Scientist: The target is a DNA-binding IscR family transcriptional regulator from Actinomycetes, possibly one domain of it.
Target sequence: MSATSRLTNAVHALCWLELAARRGRPRLTSAEIAASLASHPVQVRRDLAPLRRAGLVEVAGKGPGGGWSLTRPADAITLQEVSAALGESGPFALHPHLPNQECPVGAGIAPVLDEVYAAVQSAIDRELGRRTVADVLEQTVAPAASS
Starting binder, our first template: MVNMSEEDRAYLLYALAVGLDNVEEFAKRSPRPKRIFKYLEEMGDEEFAEYDELAQEVAKAMEAAQ

Folding the sequences together gives this model.
């Protein structure tokens, strides 16, 4: 349950990196990102680590001017790619243990539900693939539409 | 550079390999997790990335031993 915020935190961090880069700050430290998230620098590093391993961000420098940066333009990073980098599974899981195989439901239900859950995951991936980090940033910083 | 004992280093790598879901709550549990959290706080971003890479190798080794 607590893992559901990982995508939000990751997208927030990526948006801030992009906006900061547009404002002449090519890198942000974990402390600077944590301040925006109202989070802790250690948690930010843990949230960014899988993104670094997937090649979406990089870290450089040990002194002033060091920190995290995007490796690709924000309009080239889909939310689906961020979700995949985090290794997030869908919202539903099968039984934690093998059910009673002598029961016709126990023996047969898992492949049926697997198919249902795969379809749900495909729909999630499609929707997340329709938007980029740049899209989210633009909508976030745009004036309110209904003013 | 963070300066830690071999035992603390091994524990830090193990904790990173198995995952820490709530770093602040982790730090509250016992003396060793508190020291590990302190080491993590003292690390810079690039040093943390180096430990993260080592922790991935530990995780791979743990899986291969299964």
């Amino acid at each position: 349950m607590s893992a559901t915020s990982r995508l939000t935190n990751a997208v927030h961090a990526l948006c801030w990196l992009e906006l900061a880069a547009r404002r002449g700050r090519p890198r942000l430290t974990s402390a600077e990102i944590a301040a925006s998230l109202a989070s802790h620098p250690v948690q930010v590093r843990r949230d960014l680590a899988p993104l670094r391993r997937a090649g979406l961000v990089e870290v450089a420098g040990k002194g002033p001017g060091g920190g995290w940066s995007l490796t690709r333009p924000a309009d080239a990073i889909t939310l689906q790619e961020v979700s995949a980098a985090l290794g997030e599974s869908g919202p539903f899981a099968l039984h934690p243990h093998l059910p009673n195989q002598e029961c016709p439901v126990g023996a047969g239900i898992a492949p049926v539900l697997d198919e249902v859950y795969a379809a749900v995951q495909s729909a999630i991936d499609r929707e997340l693939g329709r938007r980029t980090v740049a899209d989210v940033l633009e909508q976030t910083v745009a004036p309110a539409a209904s003013s | 550079m963070v300066n830690m004992s071999e035992e603390d280093r091994a524990y830090l790598l193990y904790a990173l390999a198995v995952g820490l879901d709530n770093v602040e709550e982790f730090a509250k549990r016992s003396p060793r997790p508190k020291r590990i959290f302190k080491y993590l706080e003292e690390m810079g971003d690039e040093e943390f990335a180096e430990y993260d890479e080592l922790a991935q190798e530990v995780a791979k080794a743990m899986e291969a031993a299964q």
Everything said here about structure or binding comes from computed models, not from measurements. In the first variant, what do the replacements E41→D in helix 3 and D45→I and D52→N in helix 4 do?

Colleague: Predicted affinity falls sharply, and the template stays. In the template, binder D45 hydrogen-bonds to target S30 and W68 and forms a salt bridge with target R45. E41 hydrogen-bonds to target H40, and D52 pairs with target R53. The variant has no reliably modelled pose, so its new contacts are unknown. A likely factor is that isoleucine can neither carry D45's charge nor make its hydrogen bonds, but the three replacements came together.

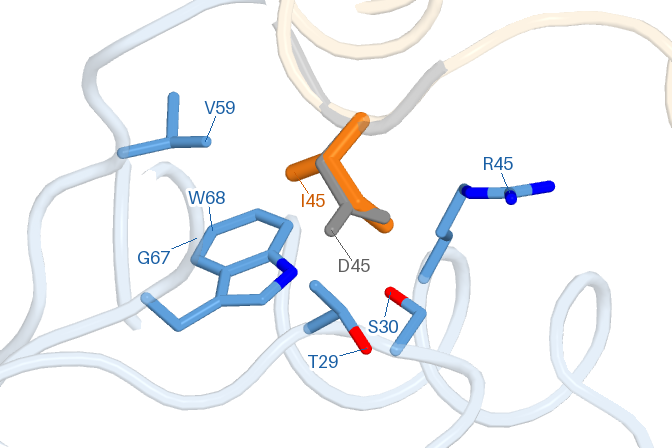
D45→I laid onto the earlier design's pose, with the old side chain gray, the new one orange and target residues, including S30, R45 and W68, blue. Only one of the repeated predictions is pictured each time, with dashes for its possible hydrogen bonds; a bond that most other predictions lack is treated as absent in the text.

Scientist: Next, L20→D in the loop after helix 1, with D45→W and Q56→Y in helix 4?

Colleague: This comes out far behind in the prediction, so the template is kept. L20 lies against target R46 and also holds it through a backbone hydrogen bond, while Q56 rests on target R53. Again the model finds no dependable placement. Tryptophan is large and uncharged, so it probably cannot replace D45's salt bridge with target R45. The shares of L20→D and Q56→Y stay unknown.

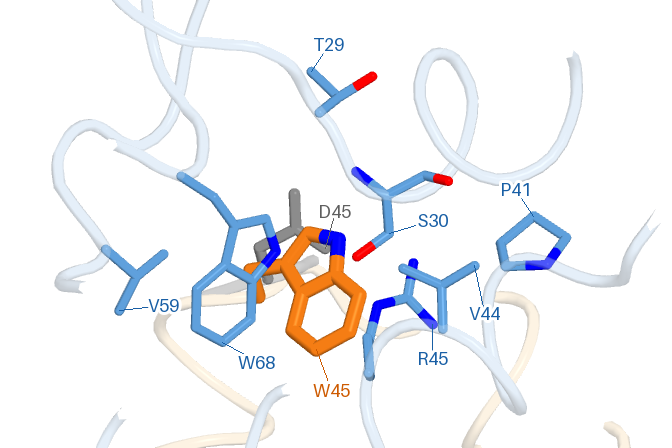
D45→W laid onto the earlier design's pose, near target residues S30, R45 and W68.

Scientist: And L40→F in helix 3, with A49→L and D52→Q in helix 4?

Colleague: The predicted effect is strongly negative, and the template stands. L40 sits on target V42 and makes a backbone hydrogen bond to target R45; A49 touches target R52. No trustworthy pose remains to show what replaces those contacts. One plausible loss is D52's salt bridge with target R53, since glutamine has no charge.

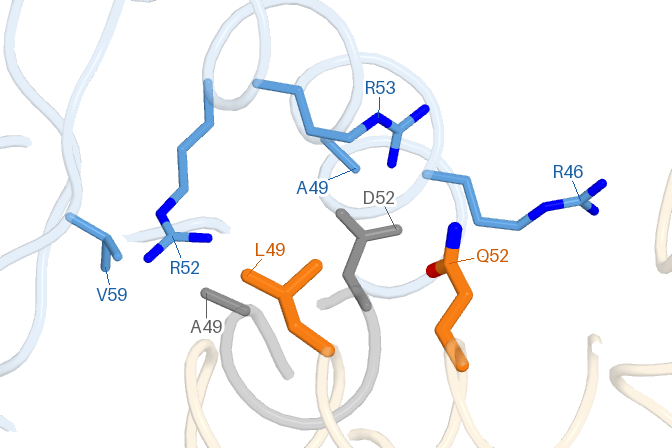
A49→L and D52→Q, with target residues R46, R52 and R53 among those drawn.

Scientist: What about three replacements in helix 4: E46→R, A49→M and D52→E?

Colleague: Predicted affinity decreases, though less drastically, and the template remains. This time the pose holds. M49 reaches more of the target than A49 did, including R45, V59 and W68, and E52 keeps the salt bridge with target R53. But E53 loses its packing against target R52, and R46 of the binder no longer reaches target K62. A positive charge at 46 probably suits this arginine- and lysine-rich surface poorly, so extra contact alone does not guarantee a gain.

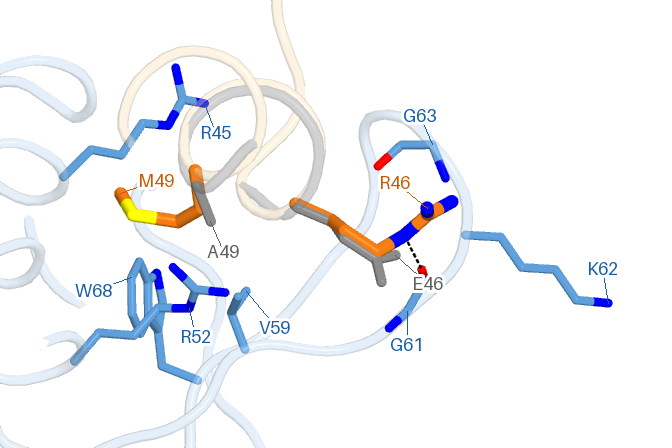
A49→M and E46→R, near target residues R45, R52, V59, K62 and W68.

Scientist: Then L20→N in the loop, with E46→N and E53→R in helix 4?

Colleague: The calculation sees practically no change, and the template is not replaced. N20 keeps the backbone hydrogen bond to target R46 but loses the side-chain packing. N46 gains a hydrogen bond to the backbone of target G61 and rests on target V59, where E46 had only light contact. R53 gives up E53's salt bridge with target R52. Perhaps the gain at 46 offsets the losses, but the variant cannot separate them.

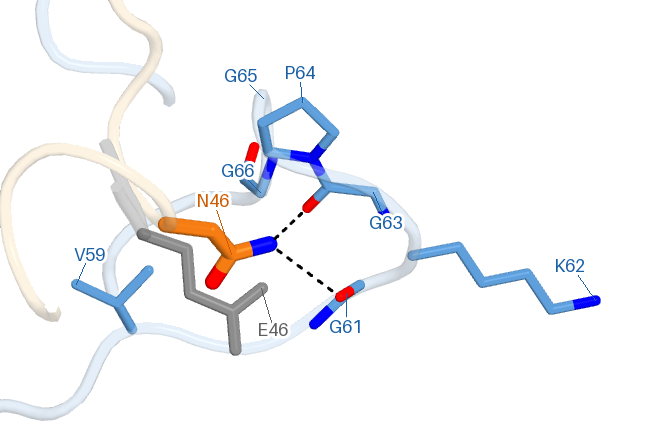
E46→N, near target residues V59, G61 and K62.

Scientist: Staying in helix 4, how do D45→L, E46→R and F48→L fare?

Colleague: They are strongly disfavored by the calculation; the template stays. F48 normally lies across target R45 and R46, and D45 supplies the polar contacts to target S30, R45 and W68. The variant's pose is too uncertain to read. Leucine at 45 is uncharged, so losing the salt bridge is a reasonable suspect, with the other two replacements possibly adding to the harm.

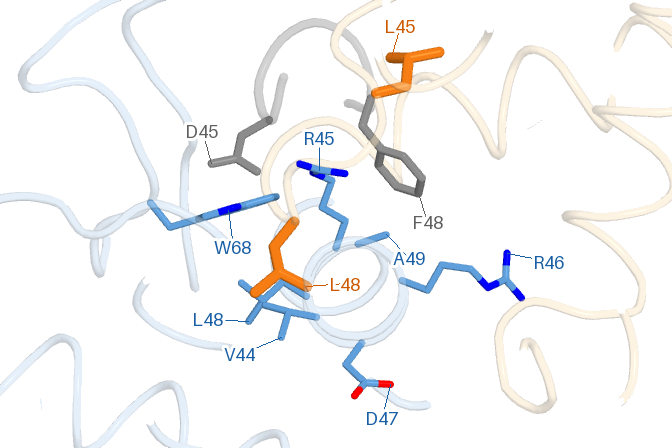
D45→L and F48→L laid onto the earlier design's pose, near target residues R45, R46 and W68.

Scientist: How about L20→V in the loop, E41→R in helix 3 and D52→L in helix 4?

Colleague: Predicted affinity drops a long way, and the template is retained. E41's hydrogen bond to target H40 and D52's salt bridge with target R53 are both at stake, and no firm pose shows what becomes of them. Two acids disappear next to a strongly basic surface, which probably hurts. L20→V cannot be judged separately.

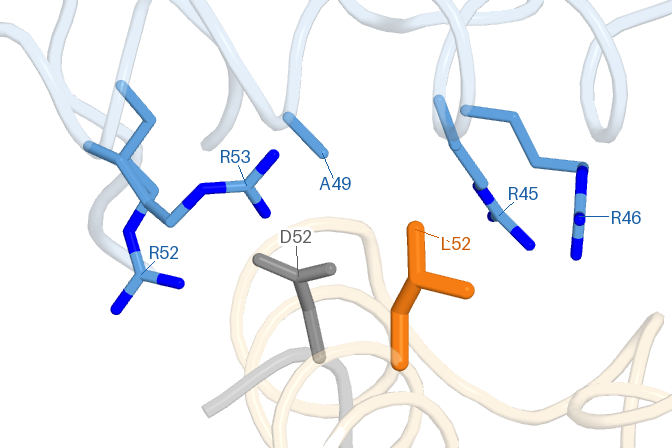
D52→L, near target residues R45, R46, R52 and R53.

Scientist: And E46→P, F48→Y and Q56→E, all in helix 4?

Colleague: The variant lands far behind in the prediction, so the template holds. In the template, E46 lightly touches the target around V59 to K62, F48 covers R45 and R46, and Q56 meets R53. None of this can be followed in the variant, whose pose is unreliable. Proline tends to disrupt a helix, so E46→P may disturb its neighbors too. F48→Y and Q56→E are not tested alone.

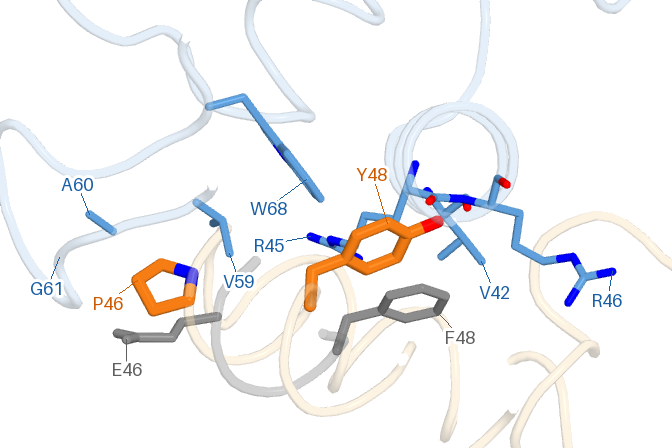
F48→Y and E46→P laid onto the earlier design's pose, near target residues R45, R46, V59 and G61.

Scientist: Now N22→D in the loop before helix 2, with P33→A and F37→L in helix 3?

Colleague: Predicted affinity rises greatly, and this variant becomes the new template. L37 keeps F37's contact with target V42 but gives up the one with target H40. V23, itself unchanged, now reaches H40 and adds a backbone hydrogen bond to target Q43. D22 only grazes Q43, and position 33 touches nothing before or after. Leucine is smaller yet still nonpolar, which may suit V42, but credit belongs to the three together.

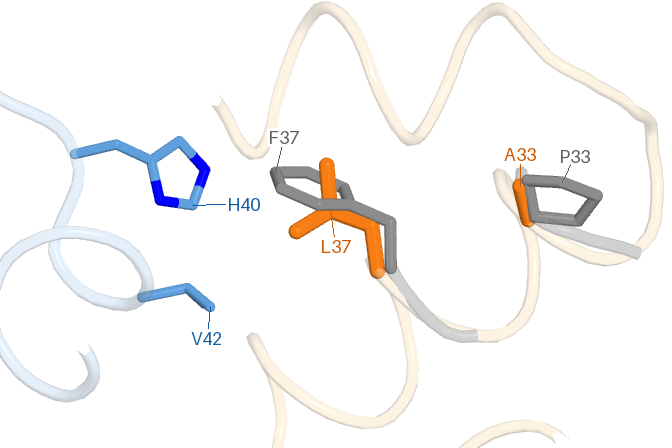
F37→L and P33→A, near target residues H40 and V42.

Scientist: On that template, what follows from D21→K and D22→L, in the loop before helix 2, and M43→N, in the loop before helix 4?

Colleague: The predicted effect is heavily negative, and the new template stays. D21 and D22 each brush target Q43, while M43 makes a backbone hydrogen bond to target R45. The variant offers no dependable pose. Removing two negative charges near an arginine-rich surface is a likely handicap, though M43→N may contribute.

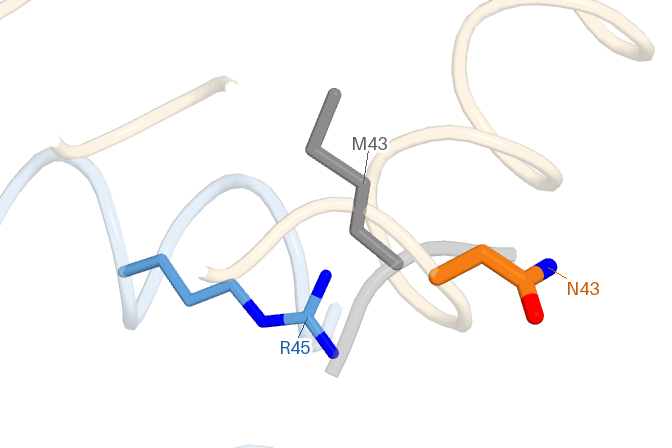
M43→N laid onto the earlier design's pose, near target residue R45.

Scientist: Then L20→N in the loop, L40→I in helix 3 and E53→K in helix 4?

Colleague: Predicted affinity falls steeply; the template is unchanged. I40 keeps both of L40's contacts, with target V42 and R45. N20 has only a slight hold on target R46, and K53 loses the salt bridge with target R52, although D52 picks one up. Elsewhere, L37 leaves V42, E46 loses its hydrogen bond to the backbone of G61, and F48 leaves R46. Lysine beside R52 probably repels it, but E53→R came out level earlier in other company, so that cannot be the whole story.

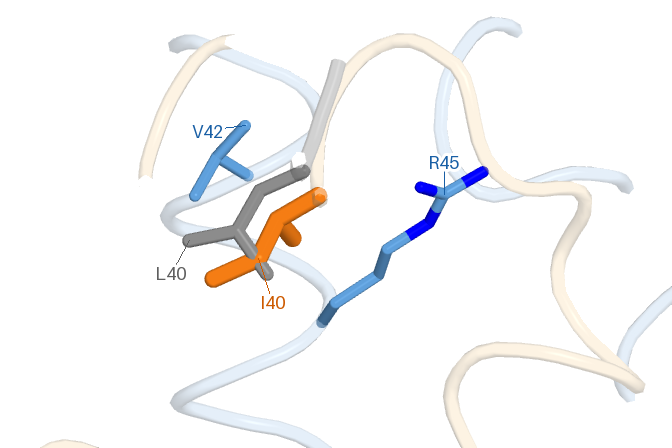
L40→I, near target residues V42 and R45.

Scientist: What do L37→M in helix 3 and E46→V and F48→L in helix 4 do?

Colleague: They come out far behind in the prediction, and the template remains. M37 keeps target V42 and adds H40. V46 touches target V59, A60 and K62 but loses E46's hydrogen bond to the backbone of G61. L48 still meets R45 but no longer R46. Valine's side chain cannot hydrogen-bond, which may explain part of the drop; the smaller L48 may explain some as well.

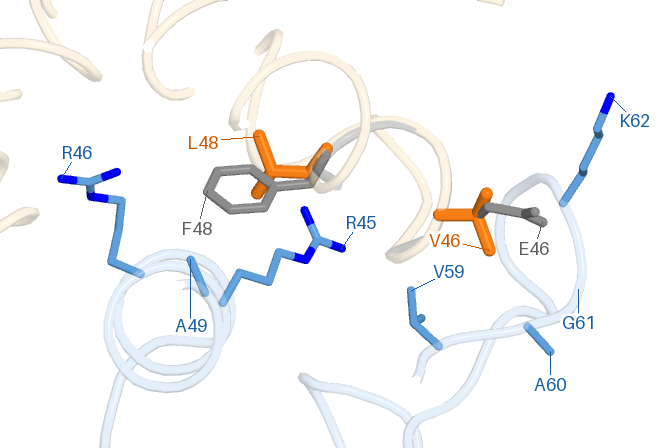
E46→V and F48→L, near target residues R45, R46, V59, G61 and K62.

Scientist: And L20→K and M43→F in the loops, with E46→I in helix 4?

Colleague: The calculation strongly disfavors them, so the template is kept. L20 sits against target R46, M43 holds target R45 through its backbone, and E46 bonds to the backbone of G61 and lies against K62. No credible pose shows their fate. Lysine at 20 would bring like charge toward R46, a probable penalty, but it is not isolated.

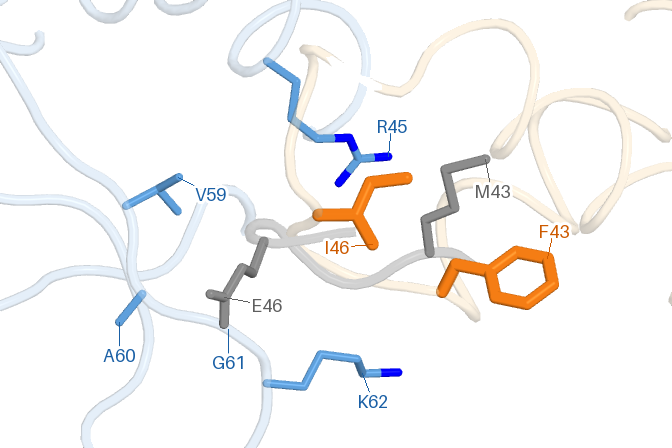
E46→I and M43→F, near target residues R45, V59, G61 and K62.

Scientist: How about N3→K and S5→P near the start of the chain, with E42→K in helix 3?

Colleague: Predicted affinity increases, plainly though not hugely, and this variant becomes the template. None of the three positions touches the target before or after, so the contacts do not explain the gain. It belongs to the set, not to any one replacement.

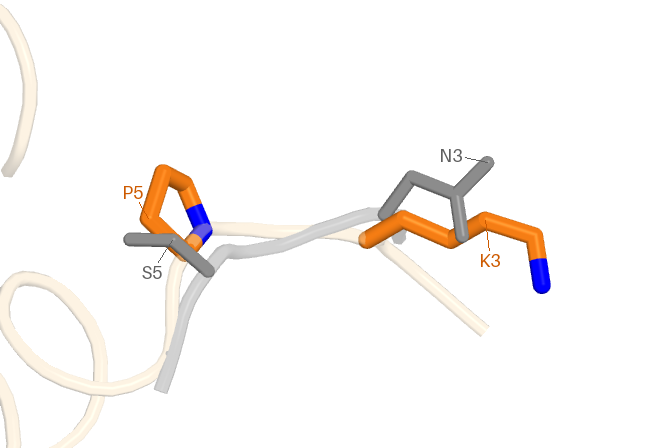
N3→K and S5→P, with no target residue close enough to be drawn.

Scientist: From there, V23→I in helix 2, E41→D in helix 3 and M62→E late in helix 4?

Colleague: The variant comes out behind in the prediction, and the template stays. I23 still touches target H40, V42 and Q43 but loses V23's backbone hydrogen bond to Q43. D41 keeps contact with H40 but loses the hydrogen bond to it and the contact with V42. L16 also leaves target R46, and L37 leaves V42. Aspartate is shorter than glutamate, which may cost it reach. Position 62 makes no contact either way.

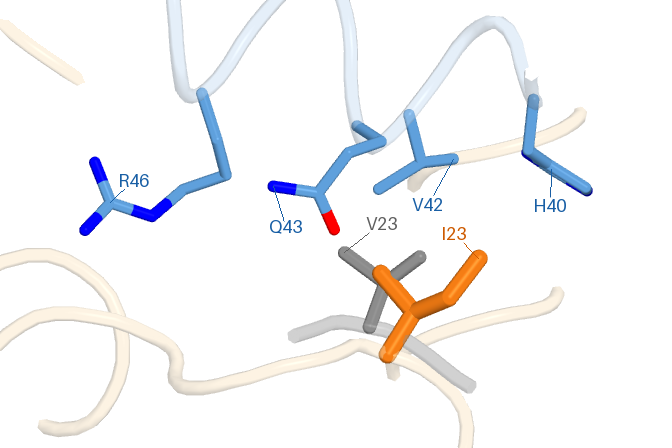
V23→I, near target residues H40, V42, Q43 and R46.

Scientist: Next, E41→A in helix 3, M43→P in the loop and E46→G in helix 4?

Colleague: The predicted effect is severely negative; the template holds. E41's hydrogen bond to target H40, M43's backbone bond to R45 and E46's light touch on V59, G61 and K62 are all put at risk, and the pose is too unsure to trace them. Alanine cannot make E41's side-chain hydrogen bond, a probable part of the loss.

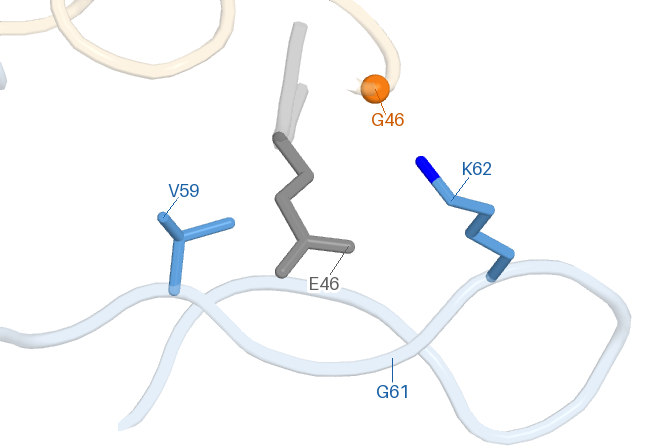
E46→G laid onto the earlier design's pose, near target residues V59, G61 and K62.

Scientist: And L20→W and M43→D in the loops, with A49→W in helix 4?

Colleague: Predicted affinity decreases greatly, and the template is retained. A49 makes a small contact with target R52, L20 covers R46, and M43 bonds to R45 through its backbone. The variant has no convincing pose. Tryptophan is far bulkier than alanine, so crowding at 49 is a fair guess, with the loop replacements also in question.

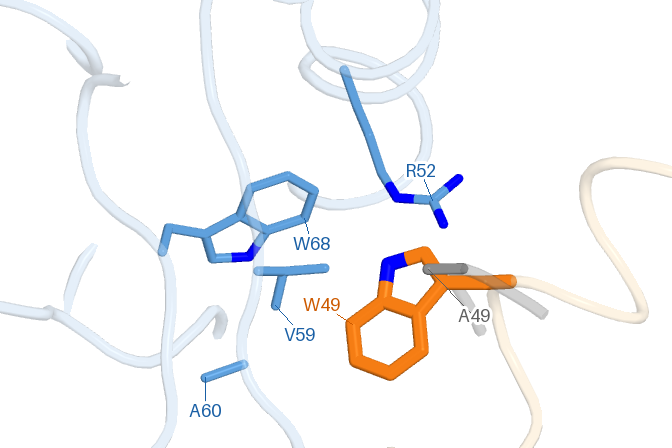
A49→W, near target residues R52, V59 and W68.

Scientist: What about L16→F in helix 1, L37→P in helix 3 and Q56→N in helix 4?

Colleague: Predicted affinity falls by a wide margin; the template stays. N56 keeps Q56's contact with target R53, but F16 loses R46 and P37 loses V42. V23 also leaves H40 and V42, and D21's backbone hydrogen bond moves from Q43 to R46. Proline within helix 3 probably disturbs that helix, though L16→F may share the blame.

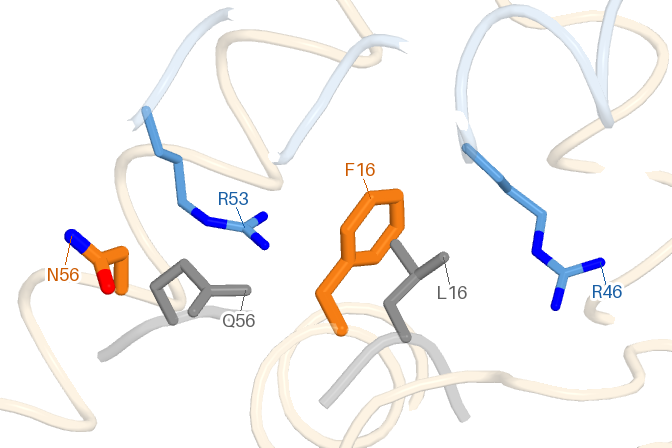
Q56→N and L16→F, near target residues R46 and R53.

Scientist: And L16→Q in helix 1, with G19→K and D22→T in the loop after it?

Colleague: This is disfavored by the calculation, clearly but not drastically, and the template is unchanged. Q16 has a weaker hold on target R46 than L16. K19 sits near target R53, T22 lightly touches Q43 and R46, and D21 loses its backbone hydrogen bond to Q43. Lysine near R53 sets like charges together, a plausible cost.

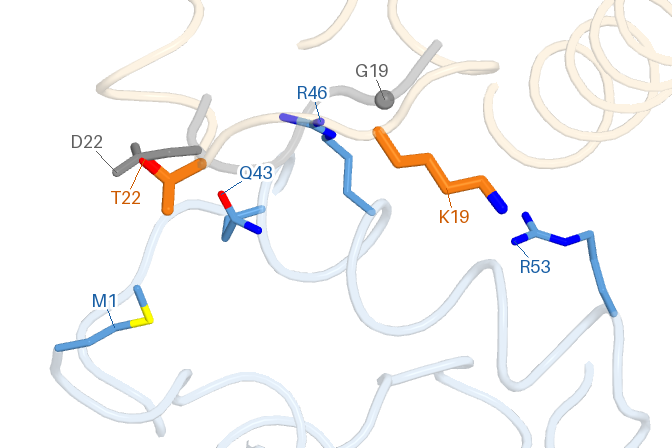
D22→T and G19→K, near target residues Q43, R46 and R53.

Scientist: So which design finishes ahead?

Colleague: The current template, which carries N3→K, S5→P, N22→D, P33→A, F37→L and E42→K. It is predicted to bind far better than the starting design.
Final binder: MVKMPEEDRAYLLYALAVGLDDVEEFAKRSPRAKRILKYLEKMGDEEFAEYDELAQEVAKAMEAAQ

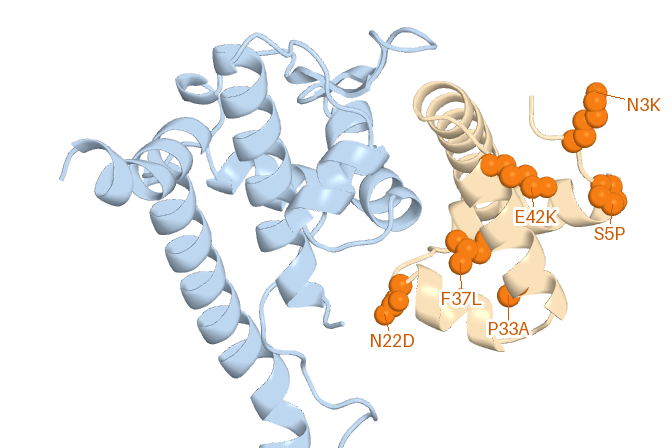
The whole final complex, with the target pale blue, the binder pale orange and the side chains that differ from the start shown as orange spheres.

Scientist: What does this target want from a binder?

Colleague: The predictions favor acids facing its arginines. D45 looks central: it meets target S30, R45 and W68, and variants with I, W or L there all fell far behind, though always with other replacements. D52 pairs with R52 and R53; E kept a salt bridge in a variant that still lost ground, while N, Q and L appeared only in steep losses. E41 suits H40, and D, A and R all sat in losing variants. E53 pairs with R52, but less certainly, since R there once came out level.

Nonpolar side chains are favored at L16 and L20 against R46, and at V23, L37 and L40 around V42, with F48 across R45 and R46. L20 has some leeway, as N came out level once. A49 seems best kept small: L, M and W all lost, in company. M43 works through its backbone, and its four replacements all fell in mixed variants. At 46, E or N is favored over R, V, I, G or P.

What to avoid, on these predictions, is added positive charge facing the arginines, proline inside the contacting helices, and the assumption that more contact means stronger binding. The gain from N3→K, S5→P and E42→K is a reminder that contacts do not explain everything.